# Substitutions in a minibinder against esterase TesA

The starting design was a four-helix minibinder of 86 residues, modelled against the esterase TesA. Every structure and outcome here was computed, and none was measured.

Target sequence: MMWCSRLYGGVTGLSKALTLVFLTSAPLAAEQVAVVAFGDSLTQGYGLIEQNGLVPQMRRWLESQEVDVRLVNAGVSGDTTAGGLARIDWTLSDDIDAMIVTLGGNDMLRGFDPALSRQNLAGILAAAQVRDVDVLLVGMTAAGNYGPEYKQAFDEMYPELAKEYGALFSENFFAGLGSEDPSEVANLMQPDGIHPNAKGVALIVEALGPDVLRLVEKTQN

Starting binder: MKEKVDEVVEEFEEELRNNPAERELLIALFETKEGRDEIKAAMRKVAEKLAAEDEDVSYSEGEVEDAAMNLFLRLGDIYLEFKAEQ

The predicted pose of the binder on its target:
């Protein structure tokens, strides 16, 4: 209660302030499509100033396409598919029409069993399905360092889950970077070689944006 | 804004750990949809205040909403830690 009061400039008691907000708030009728970007550090915008992150850049791209979308950043740095599953019910408020799922990269970086990653993603997709939330599932490709069976299981889970749950599918989050040669994409990455820089994000947005438009169209019909 | 959100979350966690009644209130609120909705609304007001206090940057509606969601999800992390300690 005191932490909320200090930040609100002296509003009495957390329970009184929360009660007043609840009693005076009504759900707004959705006049624009509400989309939540549900993901990890790639979604949150790790290492970038606010305006250069994935979600702010996607917002501007959608505006340039004359599409009026409320896009909400629900990225959590370090999030695995298990972390996402733990938060999905908190994230999908009643006003959310659609969701972009970008998860699994941290599972792969940690070498988690793809069968577990798949199970967790299925739970996330099921949570969206019971709420009539349309999904764009954004895939990733595993590196070969865990072997071809790991890579196949990891890579295949995305298109198979998208088909199973009737979700839209984008094959690879990094498709906009345009090269299999790491030296050609190094200038598009932060020094860690894992996270794109501002220019890399802009190219990712250009490639992913059309899939987000398809998601918005799906929710409007 | 990220640095301001980090500072606020650190203050929240410190206060919650030092005040068992507020910790129990946070836990109780996170257990229900209505409680989570109340926390989301409170974090929106915190994000609005942080944005208003910045004299150098004017934040869009979307940027304020992103900060509010991050504050909420960070409280969710604290909730999960408290539950694991029980």
């Amino acid at each position: 209660m005191m932490w909320c009061s200090r930040l609100y400039g002296g509003v009495t008691g957390l329970s009184k302030a929360l009660t007043l907000v609840f009693l005076t708030s009504a759900p707004l009728a959705a006049e624009q499509v509400a989309v939540v970007a549900f993901g990890d550090s790639l979604t949150q915008g790790y290492g970038l100033i606010e305006q250069n992150g994935l979600v702010p850049q996607m917002r501007r791209w959608l505006e340039s396409q004359e599409v009026d979308v409320r896009l909400v950043n629900a990225g959590v740095s370090g999030d695995t598919t298990a972390g996402g599953l733990a938060r999905i019910d908190w994230t999908l408020s009643d006003d959310i029409d659609a969701m972009i799922v970008t998860l699994g990269g941290n599972d792969m970086l940690r070498g988690f069993d793809p069968a577990l990653s798949r199970q967790n993603l299925a739970g996330i997709l099921a949570a969206a399905q019971v709420r009539d939330v349309d999904v764009l599932l954004v895939g990733m490709t595993a590196a070969g360092n865990y072997g071809p069976e790991y890579k196949q299981a990891f890579d295949e889970m995305y298109p198979e889950l998208a088909k199973e749950y009737g979700a839209l599918f984008s094959e690879n989050f990094f498709a906009g970077l345009g090269s299999e040669d790491p030296s050609e994409v190094a200038n598009l990455m932060q020094p860690d070689g894992i996270h794109p820089n501002a220019k890399g994000v802009a190219l990712i947005v250009e490639a992913l944006g059309p899939d987000v438009l398809r998601l918005v169209e799906k929710t409007q019909n | 804004m990220k640095e301001k959100v980090d500072e606020v979350v650190e203050e929240f966690e410190e206060e919650l750990r030092n005040n068992p009644a507020e910790r129990e209130l946070l836990i109780a609120l996170f257990e229900t949809k209505e409680g989570r909705d109340e926390i989301k609304a409170a974090m929106r007001k915190v994000a609005e205040k942080l944005a208003a206090e910045d004299e150098d940057v004017s934040y869009s509606e979307g940027e304020v909403e992103d900060a509010a969601m991050n504050l909420f999800l960070r409280l969710g992390d604290i909730y999960l830690e408290f539950k694991a300690e029980q």

The binder's fourth helix lay along a target strand: Glu65 and Asp66 paired with target Arg70 and Arg59, while Met69 and Leu73 covered the stretch from target Val72 to Val76. Binder Phe30, Arg36, Phe72, Tyr79 and Leu80 gathered around target Trp90. The first three helices also met the target's hydrophobic N-terminal region.

All substitutions below were made in the binder, each set on the running best.

## Glutamate 22 to tyrosine, glycine 62 to arginine, leucine 80 to tyrosine

These substitutions left the predicted hold far looser than the starting design's, with no reliable placement. Glu22 had only grazed the target, but the Gly62 backbone had hydrogen-bonded to target Arg59, and Leu80 had rested on target Trp90. Arginine beside arginine may have been repulsive.

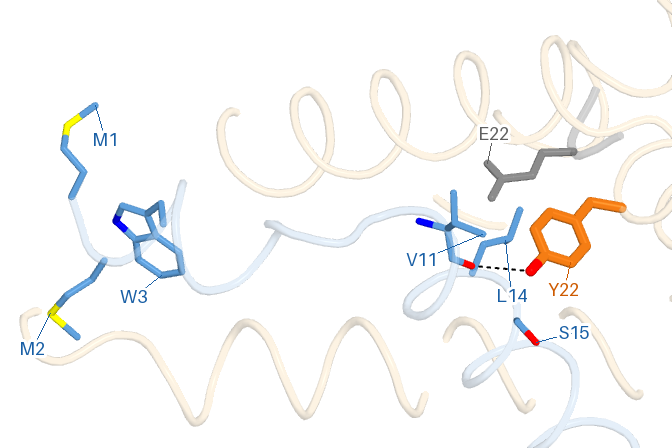
Glutamate 22 to tyrosine near target Met2 and Trp3, with the old side chain gray, the new one orange and target residues blue. The close-ups each come from a single predicted structure, whose polar contacts are dashed; the description keeps to bonds found in a majority of the models.

## Valine 46 to tyrosine, leucine 73 to lysine, leucine 80 to glutamate

According to the model, this mutant bound far more weakly, and its position was uncertain. Val46 had touched target Tyr8, Leu73 target Ala74 and Val76, and Leu80 target Trp90. Putting charges on such nonpolar surfaces was probably costly, since charged groups must shed water to pack.

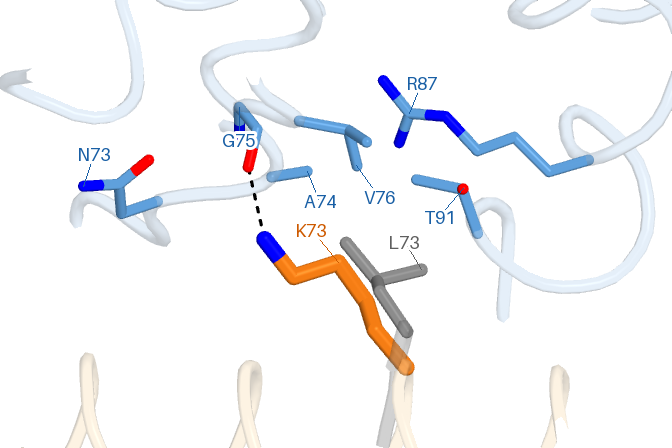
Leucine 73 to lysine beside target Ala74 and Val76.

## Isoleucine 39 to valine, lysine 49 to glutamine, glutamate 63 to glutamine

With these introduced, predicted binding stayed about the same. Position 39 still skimmed target Leu18. Gln49 traded a backbone hydrogen bond with target Leu7 for packing, while Gln63 gained a hydrogen bond to target Glu50. The binder shifted, and gains and losses may have cancelled.

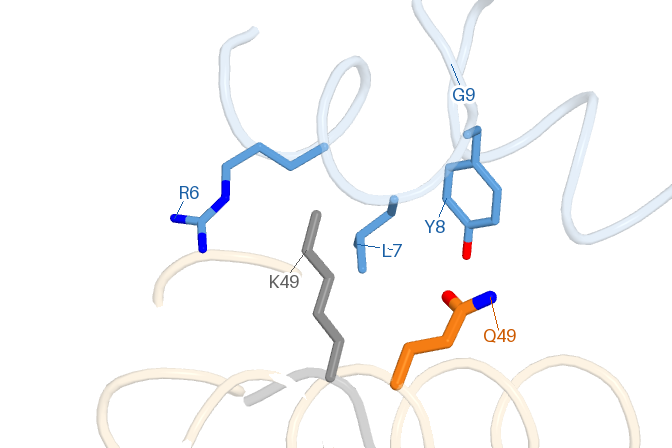
Lysine 49 to glutamine near target Leu7 and Tyr8.

## Glutamate 15 to arginine, phenylalanine 30 to tyrosine, phenylalanine 72 to methionine

The computed verdict was neutral for binding. As the binder shifted, Arg15 gave up glutamate's salt bridge with target Arg6 and settled against target Thr12. Tyr30 and Met72 both kept contact with target Trp90, suggesting that its broad ring accepted varied partners.

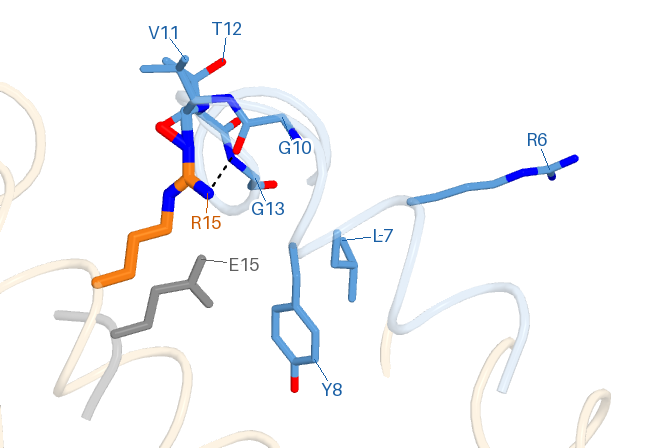
Glutamate 15 to arginine near target Arg6 and Thr12.

## Lysine 2 to glutamine, glutamate 38 to glutamine, aspartate 77 to valine

This mutant was predicted to be a worse binder. Val77 could not keep aspartate's salt bridge with target Arg87, and Gln38 drew away from target Leu18. Position 2 exchanged a hydrogen bond to target Leu48 for one to Glu50. The lost charge pair was one plausible cause.

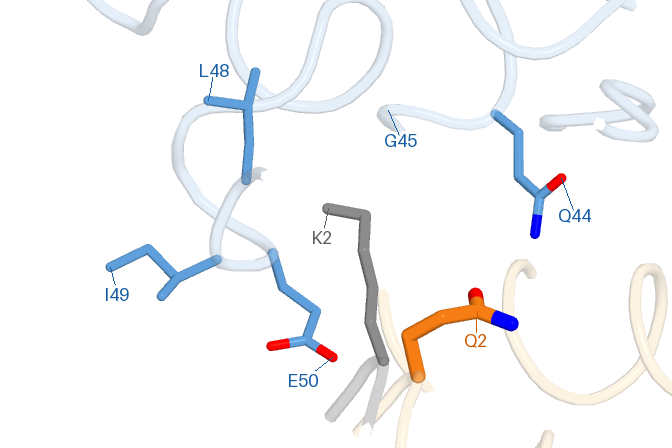
Lysine 2 to glutamine near target Leu48 and Glu50.

## Alanine 42 to leucine, glutamate 65 to leucine, aspartate 77 to asparagine

The modelled grip became far looser, and no dependable arrangement emerged. The substitutions removed the acids that had paired with target Arg70 and Arg87, and added bulk where Ala42 had brushed target Cys4. Either kind of change could have contributed.

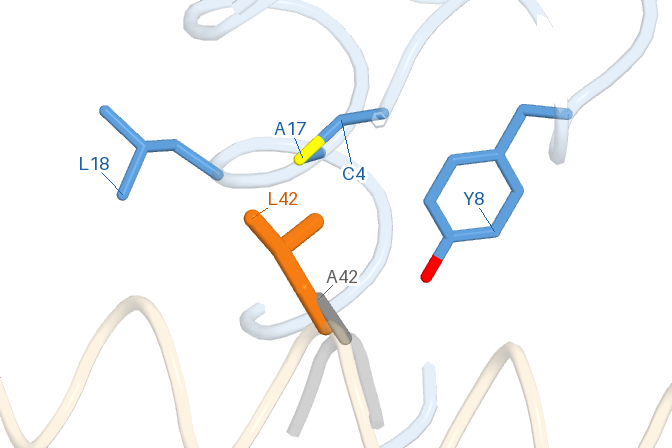
Alanine 42 to leucine near target Cys4, Ala17 and Leu18.

## Arginine 36 to serine, lysine 45 to methionine, leucine 73 to tryptophan

The model indicated a large drop in binding and could not place the binder with confidence. Lys45 had lacked a steady partner. Serine was probably too short to replace Arg36 against target Trp90, and tryptophan perhaps too large for the space beside target Ala74 and Val76.

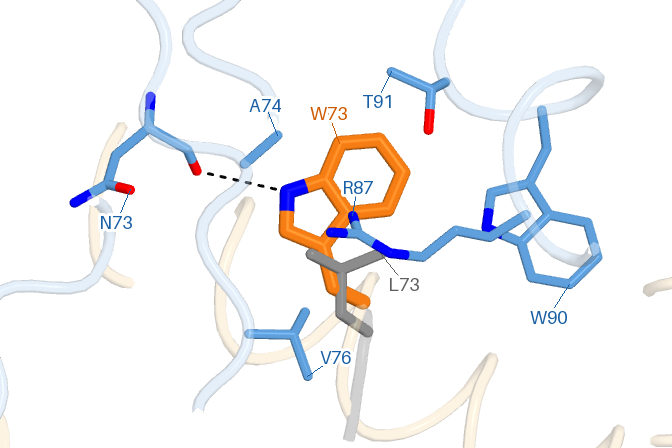
Leucine 73 to tryptophan among target Ala74, Val76 and Trp90.

## Phenylalanine 12 to histidine, phenylalanine 30 to glutamine, lysine 45 to arginine

Once these were made, predicted binding weakened. Phe12 had packed against target Trp3 and Leu7, and Phe30 against target Trp90; their polar replacements hardly reached the tryptophans. Arg45 gained packing and a backbone hydrogen bond at target Leu20, apparently too little to compensate.

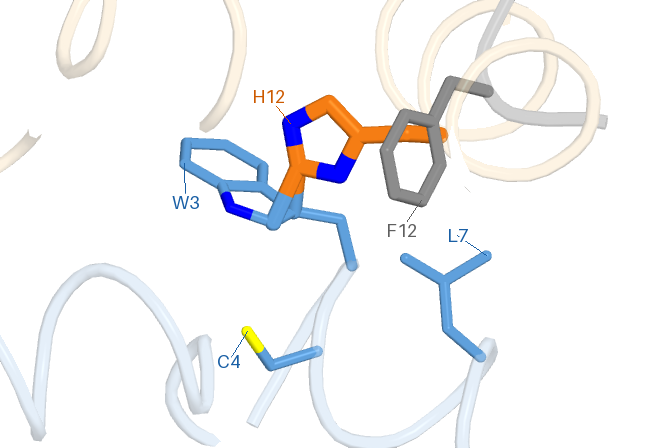
Phenylalanine 12 to histidine near target Trp3 and Leu7.

## Lysine 33 to arginine, methionine 69 to serine, phenylalanine 72 to tyrosine

This combination was computed to be strongly destabilizing for binding. Arg33 kept the salt bridge with target Asp94, but small, polar Ser69 lost methionine's packing on target Val72 and Ala74, a likely cost. The binder moved, and Tyr72 bonded to the target Trp90 backbone while binder Lys40 let go of it.

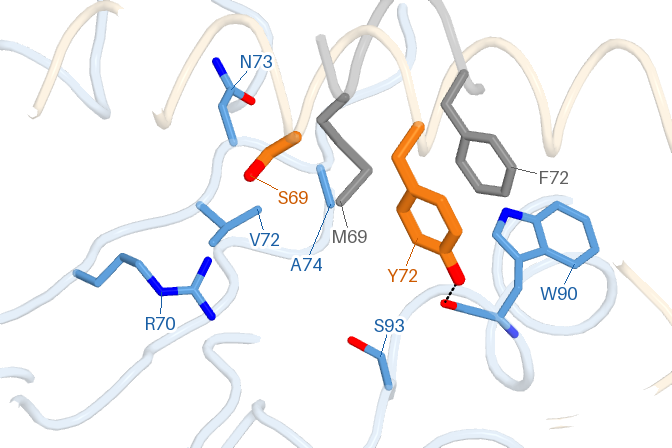
Methionine 69 to serine and phenylalanine 72 to tyrosine, with target Val72, Ala74 and Trp90.

## Lysine 40 to tryptophan, glutamate 63 to tryptophan, glutamate 65 to lysine

The prediction was a far worse binder with no settled position. Tryptophans replaced Lys40, which had hydrogen-bonded to the target Trp90 backbone, and Glu63, which had touched target Glu50. Lys65 reversed the charge facing target Arg70, probably turning attraction into repulsion.

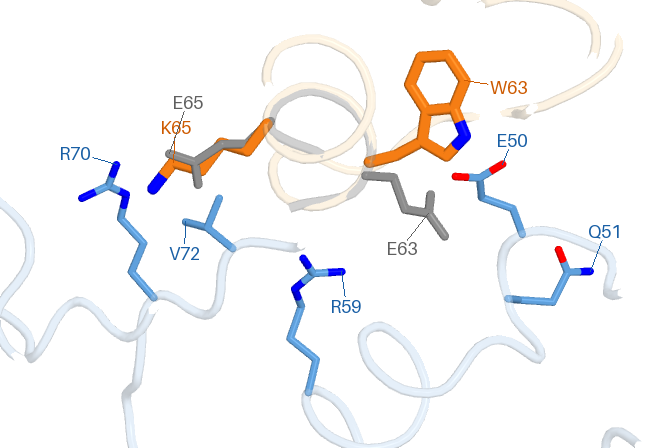
Glutamate 65 to lysine and glutamate 63 to tryptophan, overlaid on the earlier pose near target Arg70 and Glu50.

## Phenylalanine 12 to methionine, lysine 40 to arginine, glutamate 65 to aspartate

These substitutions tightened the predicted hold, and all were carried forward as the new running best. Each conserved its chemistry. Met12 still touched target Trp3, though no longer Leu7, and Asp65 still paired with target Arg70. Arg40 kept the bond to the target Trp90 backbone and added packing on Ser93, which may have helped.

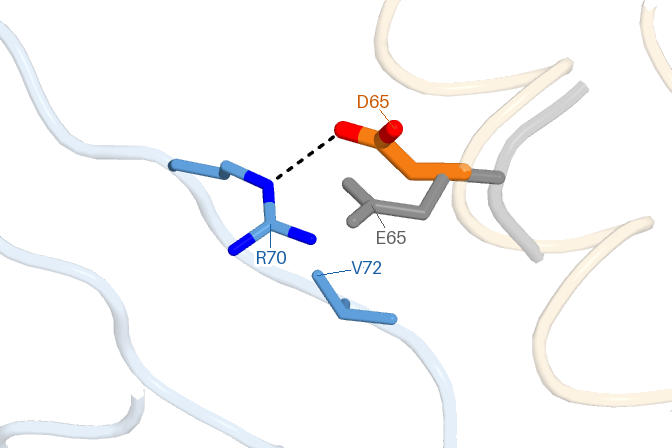
Glutamate 65 to aspartate beside target Arg70 and Val72.

## Leucine 16 to phenylalanine, methionine 43 to arginine, tyrosine 79 to aspartate

In the model, binding fell sharply and the placement became unreliable. In the running best, Leu16 and Met43 had leaned on target Trp3, and Tyr79 on target Trp90. Arg43 and Asp79 put charges where uncharged side chains had covered these rings, probably a poor exchange.

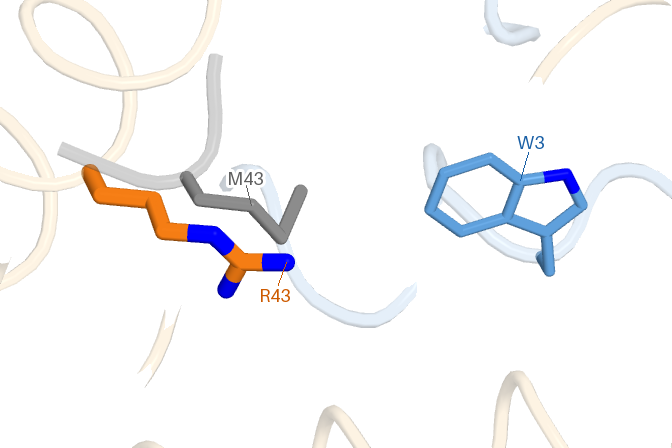
Methionine 43 to arginine, overlaid on the earlier pose beside target Trp3.

## Glutamate 15 to lysine, glutamate 22 to aspartate, lysine 49 to threonine

With these in place, expected binding hardly changed. Glu15 had paired with target Arg6, Glu22 had bonded to the backbone of target Met2 and Trp3, and Lys49 had grazed target Leu7. The binder shifted and no replacement found a steady partner, so those contacts seemed dispensable.

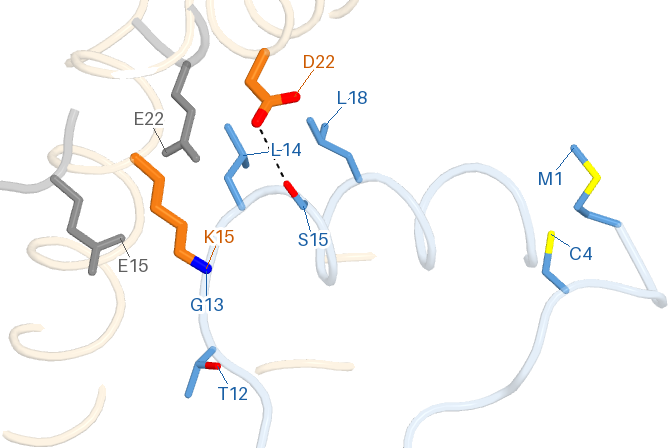
Glutamate 15 to lysine and glutamate 22 to aspartate near target Met1, Leu14 and Ser15.

## Leucine 16 to valine, aspartate 65 to asparagine, leucine 73 to alanine

The computed effect was strongly destabilizing, leaving no trustworthy pose. Val16 and Ala73 shortened side chains that had reached target Trp3 and Ala74, respectively, and Asn65 removed the charge facing target Arg70. Packing and charge pairing may both have suffered.

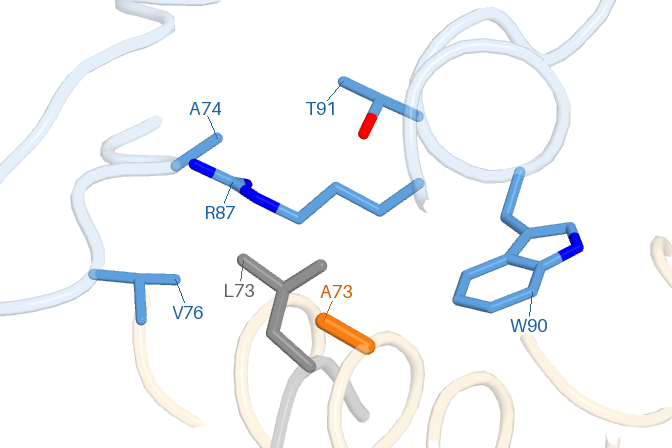
Leucine 73 to alanine beside target Ala74 and Val76.

## Leucine 16 to methionine, lysine 45 to glutamate, phenylalanine 72 to valine

This mutant was predicted to bind better and became the running best, retaining all three substitutions. Val72 stayed against target Trp90. In a shifted pose, position 16 moved from target Trp3 to Leu14, and position 45 from target Tyr8 to Val21. Binder Glu22 gained hydrogen bonds to target Leu14 and Ser15, so a better fit along that helix may explain the gain.

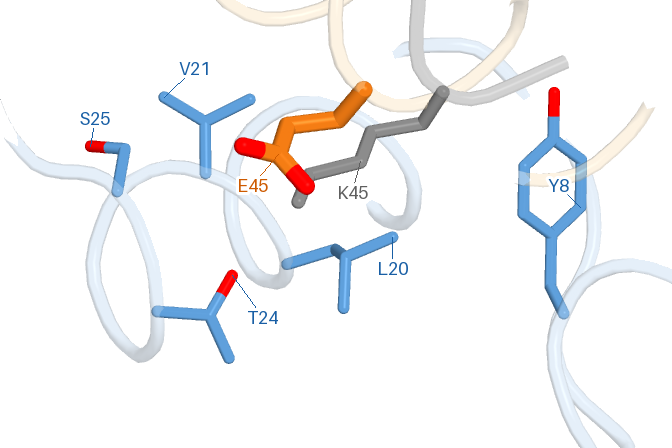
Lysine 45 to glutamate near target Tyr8 and Val21.

## Leucine 29 to phenylalanine, alanine 42 to leucine, glycine 76 to isoleucine

These larger side chains left the modelled hold far looser. Phe29 kept contact with target Leu14 and Leu18, and Ile76 reached target Trp90, but position 42 left target Ala17 and Leu18 for Tyr8. Binder Glu22 lost a hydrogen bond to target Ser15. The extra bulk may have pushed the helices out of register.

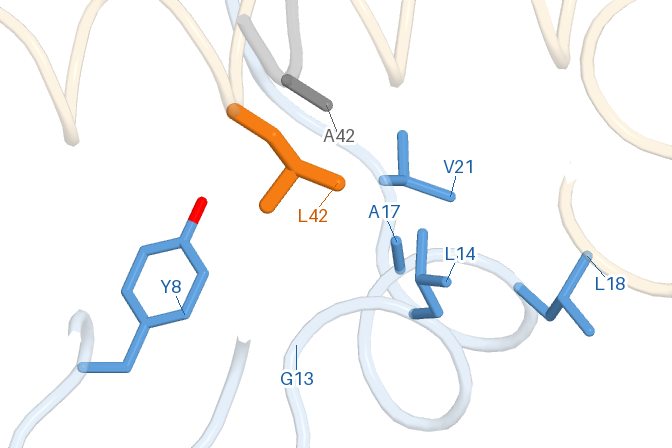
Alanine 42 to leucine among target Tyr8, Ala17 and Leu18.

## Glutamate 7 to lysine, valine 8 to alanine, aspartate 65 to glutamate

According to the model, binding was essentially unaffected, so the running best was kept. Position 7 remained without a partner, and Ala8 lost valine's contact with target Trp3. Glu65 restored a salt bridge with target Arg70 that Asp65 no longer made, perhaps offset as binder Glu22 lost its bonds to target Leu14 and Ser15.

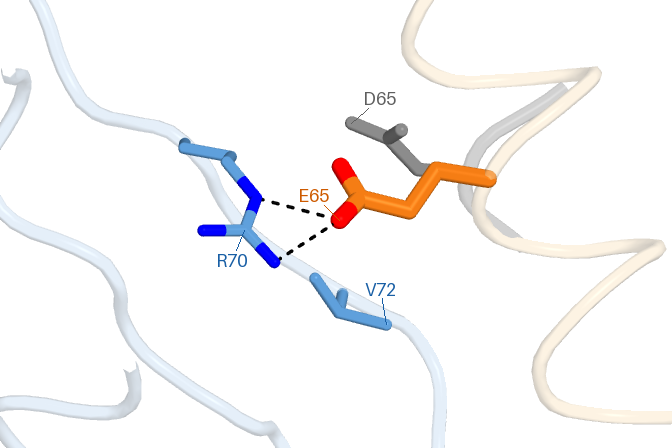
Aspartate 65 to glutamate beside target Arg70 and Val72.

## The resulting design

The best design overall carried Met12, Met16, Arg40, Glu45, Asp65 and Val72. It was predicted to bind far better than the start, with a confidently modelled interface.

Final binder: MKEKVDEVVEEMEEEMRNNPAERELLIALFETKEGRDEIRAAMREVAEKLAAEDEDVSYSEGEVDDAAMNLVLRLGDIYLEFKAEQ

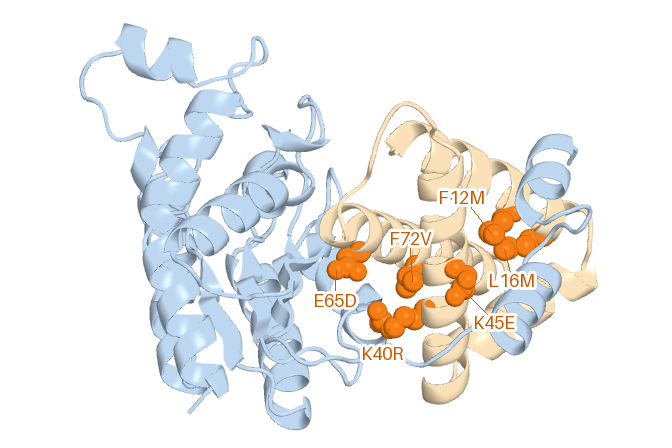
The final complex, with the target pale blue, the binder pale orange and side chains that differ from the start as orange spheres.

## What the target wanted

Because substitutions always came in groups, each preference is an inference. Around target Trp90, the predictions favored nonpolar or aromatic side chains at binder positions 30, 72, 79 and 80, supported by Arg36 and Arg40. Along the target strand, they favored Met69 and a medium-sized Leu73; mutants with lysine, tryptophan or alanine at 73 all fared far worse.

They also favored an acid of either length at 65, facing target Arg70. Binder Asp66 and Lys33 supplied salt bridges to target Arg59 and Asp94. Against the target helix bearing Leu14 and Leu18, the favored surface combined Met16, Leu25, Leu26 and Leu29 with a hydrogen-bonding Glu22 and a small Ala42.

The predictions argued against placing charges on the nonpolar patches, neutralizing or reversing the acid at 65, shrinking Met69, and adding bulk at 42.